# A nanobody against phosphoribosyl-ATP pyrophosphatase, mutation by mutation

The target is bacterial phosphoribosyl-ATP pyrophosphatase.

Target sequence: MKTGTSATMFQRVYDVILERKNYSPDNSYVASLMDKGIDSILKKIGEESAEVILATKNENRKEQIHEITDLWFHLLILMGYQGITIEDISQELKKRFGQSGLEEKVQR

Starting nanobody, numbered sequentially along the chain: EVQLVESGGGLVQAGGSLRLSCAASGSAFGFGLEGWYRQAPGKQRVVVASINFVGDTEYSNSVKGRFTISRDNAKNTVYLQMNSLKPEDTAVYYCWLGLPRRKEYWGQGTQVTVSS

Predicted complex (target, then binder):
């Protein structure tokens, strides 16, 4: 059984998205969606967000996991389109919920 | 819409090798989970091998070490290299693509017959 971290899998998916955006739109979902432009990506995010809500209200854990995963996937596509990295997101989270950065500045 | 077309099946002697190919059409290729299933006469269709979006592979225990799944994303093609074939590998082999929201696509199947 594979025991890799969740953060590692998101980075691996992001890296593949960056690679596939250079493929022909006819041969890659990622390239096709990016070729259509940012509004198409945003529509998919909206659609998947609604599916997460529906799956949650229907109390279907398996479908809920599927729809959350689809939402994350399309967020990663948006990030690849805009040049926003996993590290950018991690730094924002660390800034809000991490401990040591503010303490270090106060000492100086 | 996605269409899947298998090729490479045939008759082979035990211990031999075959390589199956599955050509996919449409922009959905490589988005989901892809794989090979097989159905022996009188039995249910069972998974043989799979490959996911990031290239991780899984194999049934009966084929580990003998079969290799691979993918060429630029050609929309998935391959199954079958080595050290045994008579019990005789089956119709199906290419399969699983997409979100329980969408799935199947090829028409290609016959593999392994003679002793």
């Amino acid at each position: 059984m594979k025991t890799g971290t969740s953060a590692t899998m998101f980075q691996r998916v992001y890296d593949v998205i960056l690679e596939r955006k250079n493929y022909s739109p006819d041969n890659s979902y990622v390239a096709s969606l990016m070729d259509k432009g940012i509004d198409s990506i945003l529509k998919k995010i909206g659609e998947e967000s609604a599916e997460v809500i529906l799956a949650t209200k229907n109390e279907n854990r398996k479908e809920q996991i599927h729809e959350i995963t689809d939402l994350w996937f399309h967020l990663l596509i948006l990030m690849g389109y805009q040049g926003i990295t996993i590290e950018d997101i991690s730094q924002e989270l660390k800034k809000r919920f991490g401990q040591s950065g503010l303490e270090e500045k106060v000492q100086r | 819409e996605v269409q899947l077309v298998e090729s490479g099946g045939g008759l082979v002697q035990a211990g031999g090798s075959l390589r199956l190919s599955c050509a996919a059409s449409g922009s959905a290729f490589g988005f989901g989970l892809e794989g090979w299933y097989r159905q022996a006469p009188g039995k249910q269709r069972v998974v043989v091998a799979s490959i996911n979006f990031v290239g991780d592979t899984e194999y049934s225990n009966s084929v580990k070490g003998r079969f290799t799944i691979s993918r060429d994303n630029a050609k929309n093609t998935v391959y199954l290299q079958m080595n050290s074939l045994k008579p019990e590998d005789t089956a119709v082999y199906y290419c399969w693509l699983g997409l979100p929201r329980r969408k799935e696509y199947w090829g028409q199947g290609t016959q593999v017959t392994v003679s002793s």

Every structure and every verdict on binding below comes from computation; none has been measured at the bench.

## Phe53 and Val54 in CDR2

Relative to the baseline, here the starting nanobody, p.Phe53Leu together with p.Val54Leu is predicted to weaken the association with the target. In the baseline, the binder's Phe53 lies against the target's Val13, Val16, Ile17, Arg20 and Phe73, while its neighbor Val54 covers Met9, Arg12 and Val13. The variant's model is too uncertain to show what replaces these contacts. Leucine is also greasy, but it lacks phenylalanine's aromatic ring, which may matter in this patch. The two mutations were made together, so neither can be blamed alone. The baseline stays unchanged.

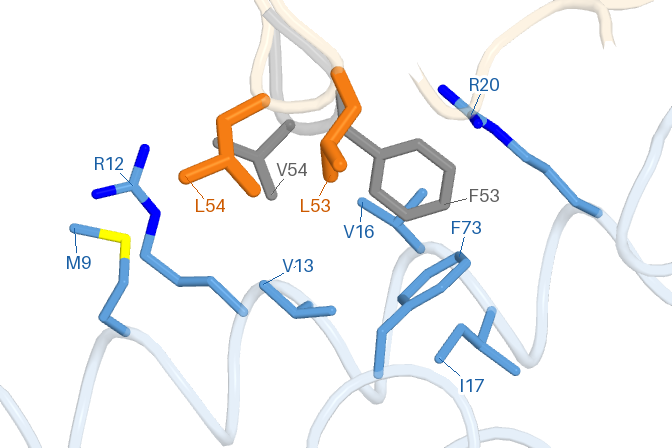
Close-up of p.Phe53Leu and p.Val54Leu, with the old side chains in gray, the new ones in orange and target residues including Val13, Val16 and Phe73 in blue. These views use one predicted model apiece and draw its polar contacts as dashes; some don't hold up in repeat predictions, and the text doesn't count them.

## Charged residues in CDR2 and CDR3

p.Ser27Leu, p.Asp56Gln and p.Arg101Asn vs. the baseline, in predicted binding: advantage to the baseline. Two of these positions carry charge. The binder's Asp56, in CDR2, forms a salt bridge with the target's Arg12. Its Arg101, in CDR3, bridges to Glu48 and Glu67 and packs against Glu51, although the like-charged Lys44 is close by. Ser27, in CDR1, only grazes the target's Ser32. The variant has no reliable modelled pose, but neither glutamine nor asparagine can form a salt bridge, a likely part of the loss. The baseline is kept.

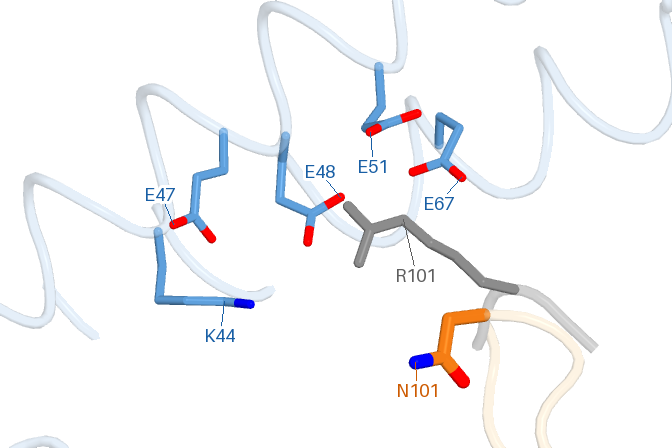
Close-up of p.Arg101Asn, with the variant laid onto the earlier design's pose and the target's Lys44, Glu48, Glu51 and Glu67 among the residues drawn.

p.Phe53Asp with p.Asp56Asn: a worse binder, by prediction. The first mutation puts a negative charge where the binder's Phe53 had covered the target's valines, Ile17 and Phe73. The second removes the charge that pairs with the target's Arg12. Again the model gives no dependable placement. A charged side chain is poorly suited to a greasy surface, which probably contributes, though the variant cannot separate the two changes. Neither is carried forward.

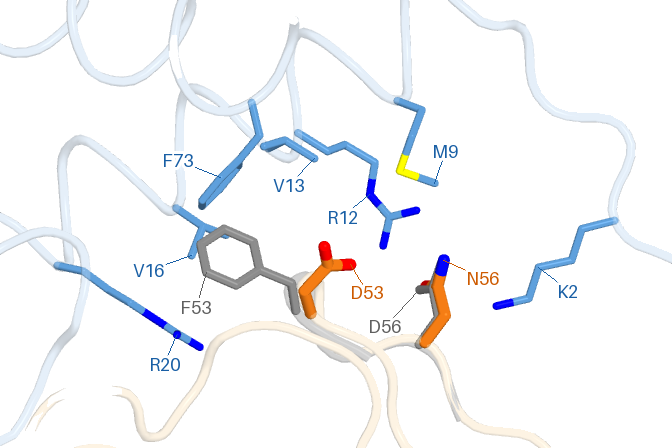
Close-up of p.Phe53Asp and p.Asp56Asn, with the variant laid onto the earlier design's pose and the target's Arg12, Val13, Val16 and Phe73 among the residues drawn.

The variant with p.Gly26Arg and p.Arg102Asn was built from the baseline. Toward the target, it is predicted to be neither clearly stronger nor clearly weaker. Residue 26, in CDR1, sits at the edge of the target's Asp26 both before and after. In CDR3, Arg102 had a salt bridge with the target's Glu63, and Asn102 makes no lasting contact. Meanwhile the binder's unchanged Ser27 now packs on the target's Asn27 and Ser28 and hydrogen-bonds to the backbone of Tyr29. Those gains may offset the lost salt bridge. The baseline is retained.

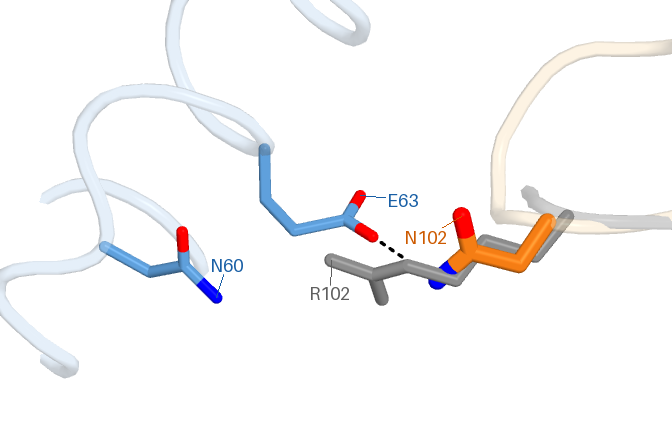
Close-up of p.Arg102Asn, with the target's Asn60 and Glu63.

Relative to the baseline, the combination of p.Gly26Arg, p.Gly30Arg and p.Arg101Gln is predicted to weaken the association with the target. Gly30, in CDR1, has no steady contact to lose, and Gly26 has only a marginal one. Arg101 has more at stake: its salt bridges with the target's Glu48 and Glu67 need a positive charge, which glutamine lacks. That is a plausible reason, but the model is not confident and three mutations are entangled. The baseline remains in place.

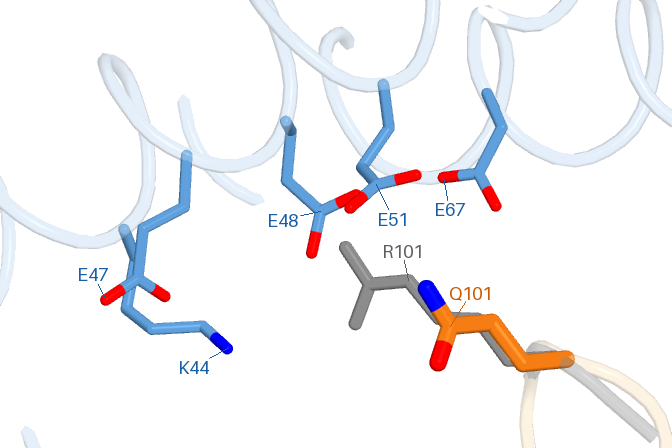
Close-up of p.Arg101Gln, with the variant laid onto the earlier design's pose and the target's Lys44, Glu48, Glu51 and Glu67 among the residues drawn.

p.Arg102Met vs. the baseline, in predicted binding: close to a tie. This variant changes position 102 alone. The salt bridge between the binder's Arg102 and the target's Glu63 disappears, and Met102 does little more than skim His66. Nearby, the binder's Arg101 picks up packing against Glu67. The inference is that the Glu63 salt bridge adds little in this setting. The baseline still has arginine here.

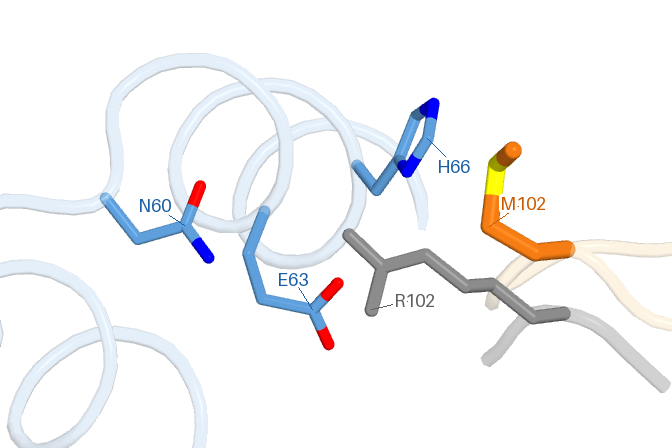
Close-up of p.Arg102Met, with the target's Asn60, Glu63 and His66.

## Where CDR1 meets CDR3

p.Phe31Tyr, p.Leu99Gly and p.Arg102Met together: a better binder, by prediction. In CDR1, the baseline's Phe31 packs only on the target's Phe73. Tyr31 packs on Tyr29, Asp70, Phe73 and His74, and adds a hydrogen bond to Asp70. In CDR3, Gly99 scarcely meets His66, whereas Met102 packs on that histidine and hydrogen-bonds to it through its backbone. The binder's Arg101 gives up its salt bridge with Glu48 and gains one with Glu51. Tyrosine keeps the aromatic ring and adds a polar hydroxyl, which may help, but the credit belongs to the set. All three mutations enter the baseline.

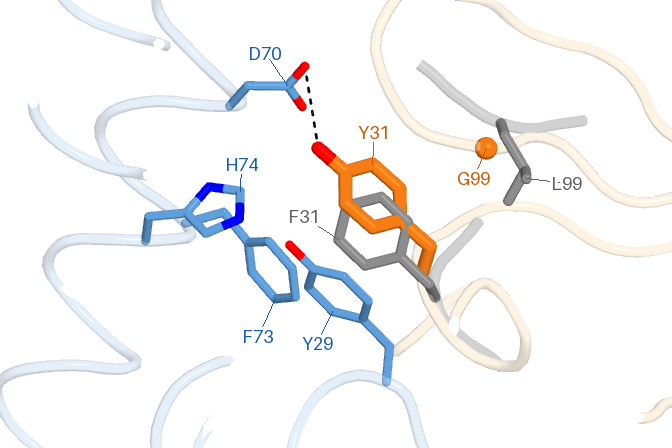
Close-up of p.Phe31Tyr and p.Leu99Gly, with the target's Tyr29, Asp70, Phe73 and His74.

The variant with p.Phe29Val and p.Arg101Lys was built from that new baseline. Toward the target, it is predicted to be the stronger binder. Residue 29, in CDR1, keeps its backbone-to-backbone hydrogen bond with the target's Tyr29. At position 101, the salt bridge and packing with Glu51 shrink to a light touch. The binder's Gly26 gains a backbone hydrogen bond with Asp26, but Tyr31 loses its packing on Asp70 and His74, and the framework's Asn73 loses a hydrogen bond to Arg20. The listed contacts do not account for the improvement. Both mutations are carried forward.

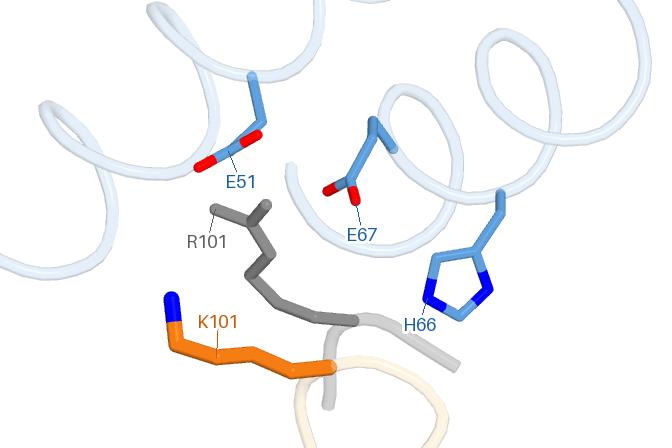
Close-up of p.Arg101Lys, with the target's Glu51, His66 and Glu67.

Relative to the baseline, p.Tyr31Phe, p.Phe53Gln and p.Pro100Arg are together predicted to weaken the association with the target, and by a wide margin. Before the change, the binder's Tyr31 packs on Tyr29 and Phe73 and hydrogen-bonds to Asp70, Phe53 covers the greasy patch, now including Val30, and Pro100 packs on Tyr29. No trustworthy pose emerges afterward. Polar glutamine is a poor match for the patch under Phe53, a likely contributor, though the shares of the three mutations are unknown. The baseline stands.

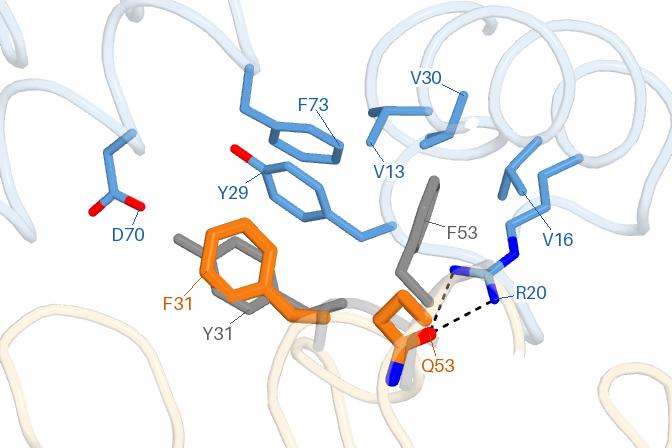
Close-up of p.Phe53Gln and p.Tyr31Phe, with the target's Val13, Val16, Tyr29, Asp70 and Phe73 among the residues drawn.

p.Gly26Ile and p.Ser27Trp vs. the baseline, in predicted binding: advantage to the baseline. Trp27 makes plenty of contact, packing on the target's Asn27, Ser28 and Tyr29 with a backbone hydrogen bond to Asp26. The costs lie around it: the binder's Val29 loses its backbone bond with Tyr29, Asn76 loses a hydrogen bond to the backbone of Asn27, and Pro100 no longer packs on Tyr29. The added bulk may disturb these neighbors. Neither mutation is kept.

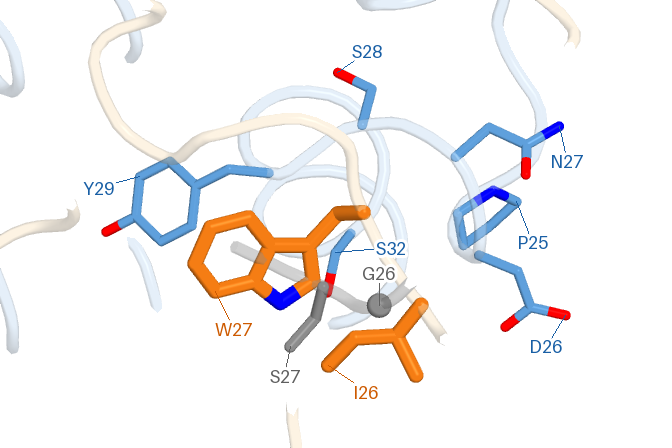
Close-up of p.Ser27Trp and p.Gly26Ile, with the target's Asp26, Asn27, Ser28 and Tyr29 among the residues drawn.

p.Tyr31Arg, p.Met102Gly and p.Lys103Arg together: a much worse binder, by prediction. Arg31 still packs on the target's Tyr29, but it loses Phe73 and the hydrogen bond to Asp70, and its positive charge now sits near Lys44. Gly102 has no side chain with which to pack on His66. Residue 103 has no steady contact in either design. A new salt bridge from the binder's Lys101 to Glu67 does not rescue the variant. Losing the tyrosine ring probably hurts, but the mutations came together. The baseline holds.

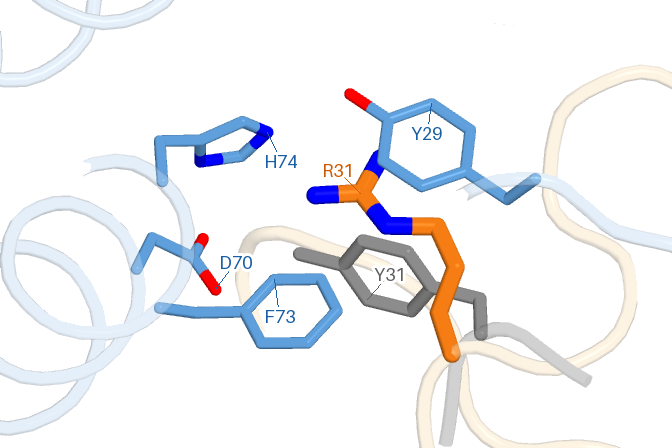
Close-up of p.Tyr31Arg, with the target's Tyr29, Asp70, Phe73 and His74.

The p.Tyr31Lys variant was built from the baseline. Toward the target, it is predicted to be by far the weaker binder. With nothing else altered, the loss belongs to position 31. Lysine might seem a natural partner for the target's acidic Asp70, yet it has no aromatic ring to set against Tyr29 and Phe73, a likely reason for the drop. The modelled pose is not reliable enough to say more. Tyr31 stays.

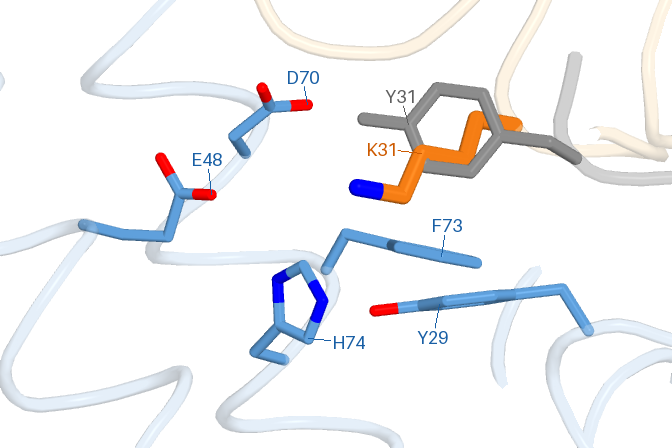
Close-up of p.Tyr31Lys, with the target's Tyr29, Asp70, Phe73 and His74 among the residues drawn.

## Phe53 again, and the start of CDR1

Relative to the baseline, p.Phe53Pro is predicted to weaken the association with the target severely. This mutation also stands alone, so it shows how much depends on the binder's Phe53 and its packing on Val13, Val16, Ile17, Arg20, Val30 and Phe73. Proline is smaller and not aromatic, so it probably cannot fill the same space. The model finds no firm pose for it. Phe53 stays.

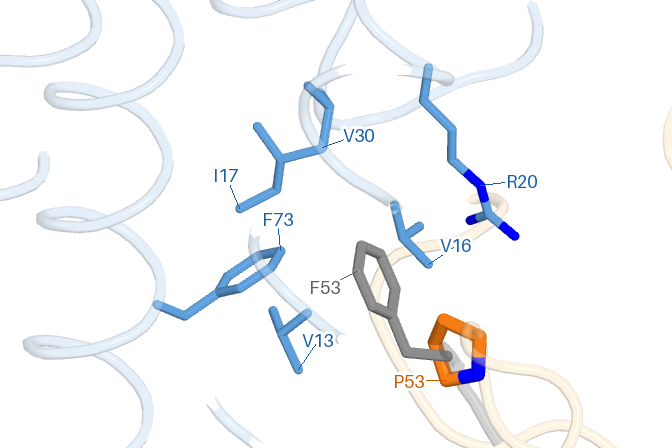
Close-up of p.Phe53Pro, with the target's Val13, Val16, Ile17, Arg20, Val30 and Phe73.

p.Ser27Tyr vs. the baseline, in predicted binding: a large advantage to the baseline. The binder's Ser27 contributes a backbone-to-backbone hydrogen bond with the target's Tyr29, an interaction that does not use its side chain. Tyrosine is far bulkier, and the likeliest explanation is that there is little room for it. The variant's pose is uncertain, so this remains an inference. Ser27 is retained.

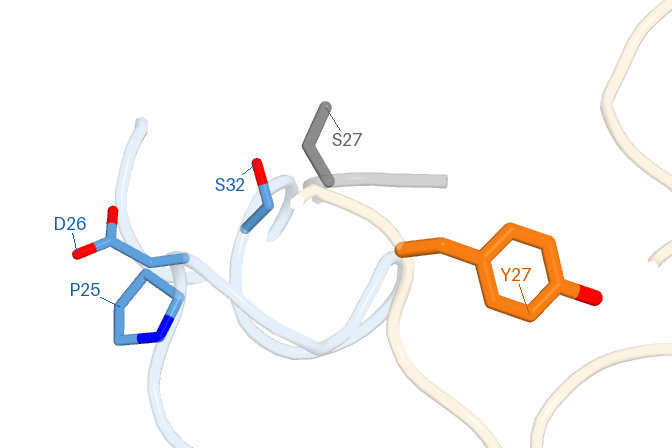
Close-up of p.Ser27Tyr, with the variant laid onto the earlier design's pose and the target's Pro25, Asp26 and Ser32.

p.Ala28Leu: a better binder, by prediction. The baseline's Ala28 has no steady contact, whereas Leu28 packs on the target's Tyr29. Around it, the binder's Lys101 now packs on Glu51 and Met102 on Lys62, while Asn76 moves its hydrogen bond from the backbone of Asn27 to that of Asp26. Gly26 loses its backbone bond with Asp26, and Pro100 its packing on Tyr29. The larger greasy side chain probably helps by covering the tyrosine. As a single mutation, it earns the credit and joins the baseline.

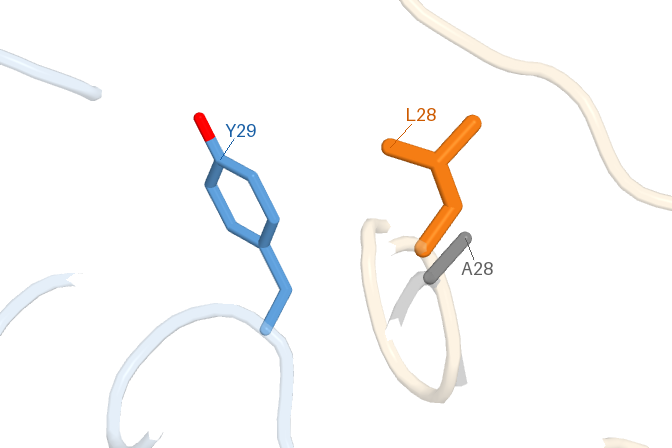
Close-up of p.Ala28Leu, with the target's Tyr29.

## Position 31 and its neighbors

The variant with p.Tyr31Glu, p.Phe53Leu and p.Asp56Tyr was built from the baseline. Toward the target, it is predicted to be much the weaker binder. It replaces the binder's Tyr31, its Phe53 and the Asp56 that bridges to the target's Arg12. No credible pose results. Glu31 would bring a negative charge toward the target's Asp70, a likely source of repulsion, but the three effects cannot be told apart. The baseline is unchanged.

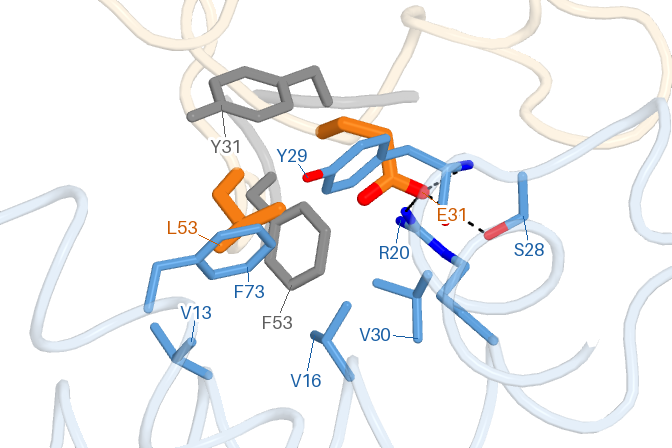
Close-up of p.Phe53Leu and p.Tyr31Glu, with the target's Val13, Val16, Tyr29 and Phe73 among the residues drawn.

Relative to the baseline, p.Leu28Ile with p.Tyr31Arg is predicted to weaken the association with the target greatly. Ile28 loses the packing on the target's Tyr29. Arg31 keeps contact with Tyr29 and Phe73 and even forms a salt bridge with Asp70, but it also lies near the like-charged Lys44. The binder's Phe53 no longer reaches Val30. Evidently the new salt bridge does not make up for the rest, and repulsion from Lys44 may be one reason. Neither mutation is adopted.

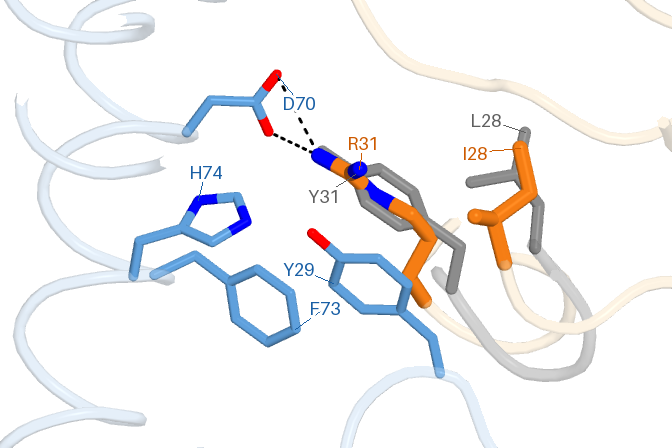
Close-up of p.Tyr31Arg and p.Leu28Ile, with the target's Tyr29, Asp70, Phe73 and His74.

## The assembled interface

The best design is therefore the baseline that gained p.Ala28Leu. It also carries p.Phe29Val, p.Phe31Tyr, p.Leu99Gly, p.Arg101Lys and p.Arg102Met, and is predicted to bind far more strongly than the starting nanobody.

Final nanobody: EVQLVESGGGLVQAGGSLRLSCAASGSLVGYGLEGWYRQAPGKQRVVVASINFVGDTEYSNSVKGRFTISRDNAKNTVYLQMNSLKPEDTAVYYCWLGGPKMKEYWGQGTQVTVSS

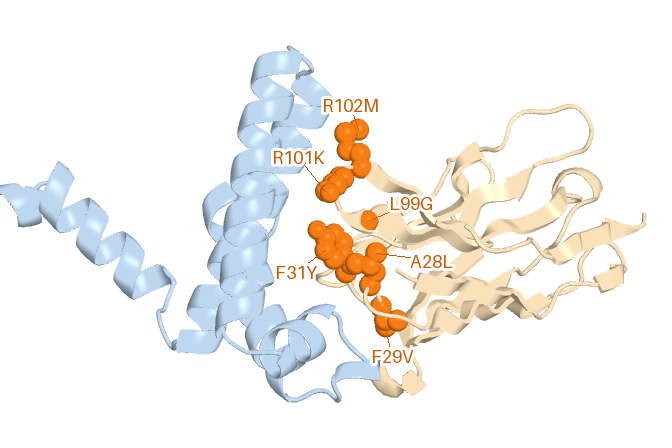
The whole final complex, with the target in pale blue, the binder in pale orange and the side chains that differ from the start as orange spheres.

## What this target wants from a binder

The predictions favor a large aromatic side chain at binder position 53, set against the target's Val13, Val16, Ile17, Val30 and Phe73. Proline fails there alone, and leucine, aspartate and glutamine fail in combinations. Position 31 favors tyrosine, which pairs an aromatic ring with a hydrogen bond to Asp70. Lysine alone is costly, and variants with arginine, glutamate or phenylalanine also fare worse.

Position 28 favors leucine over alanine, to cover Tyr29. Position 27 is best left small: tyrosine alone is harmful, and the tryptophan and leucine combinations also lose. At position 101, a positive charge facing the target's acidic Glu48, Glu51 and Glu67 looks preferable to a neutral side chain, and aspartate at position 56 suits Arg12, though neither was tested alone. Position 102 is more forgiving, since methionine matches arginine there.

What to avoid, on these predictions, is polarity or charge under Phe53, extra bulk at position 27, and trading Tyr31 for a salt bridge with Asp70.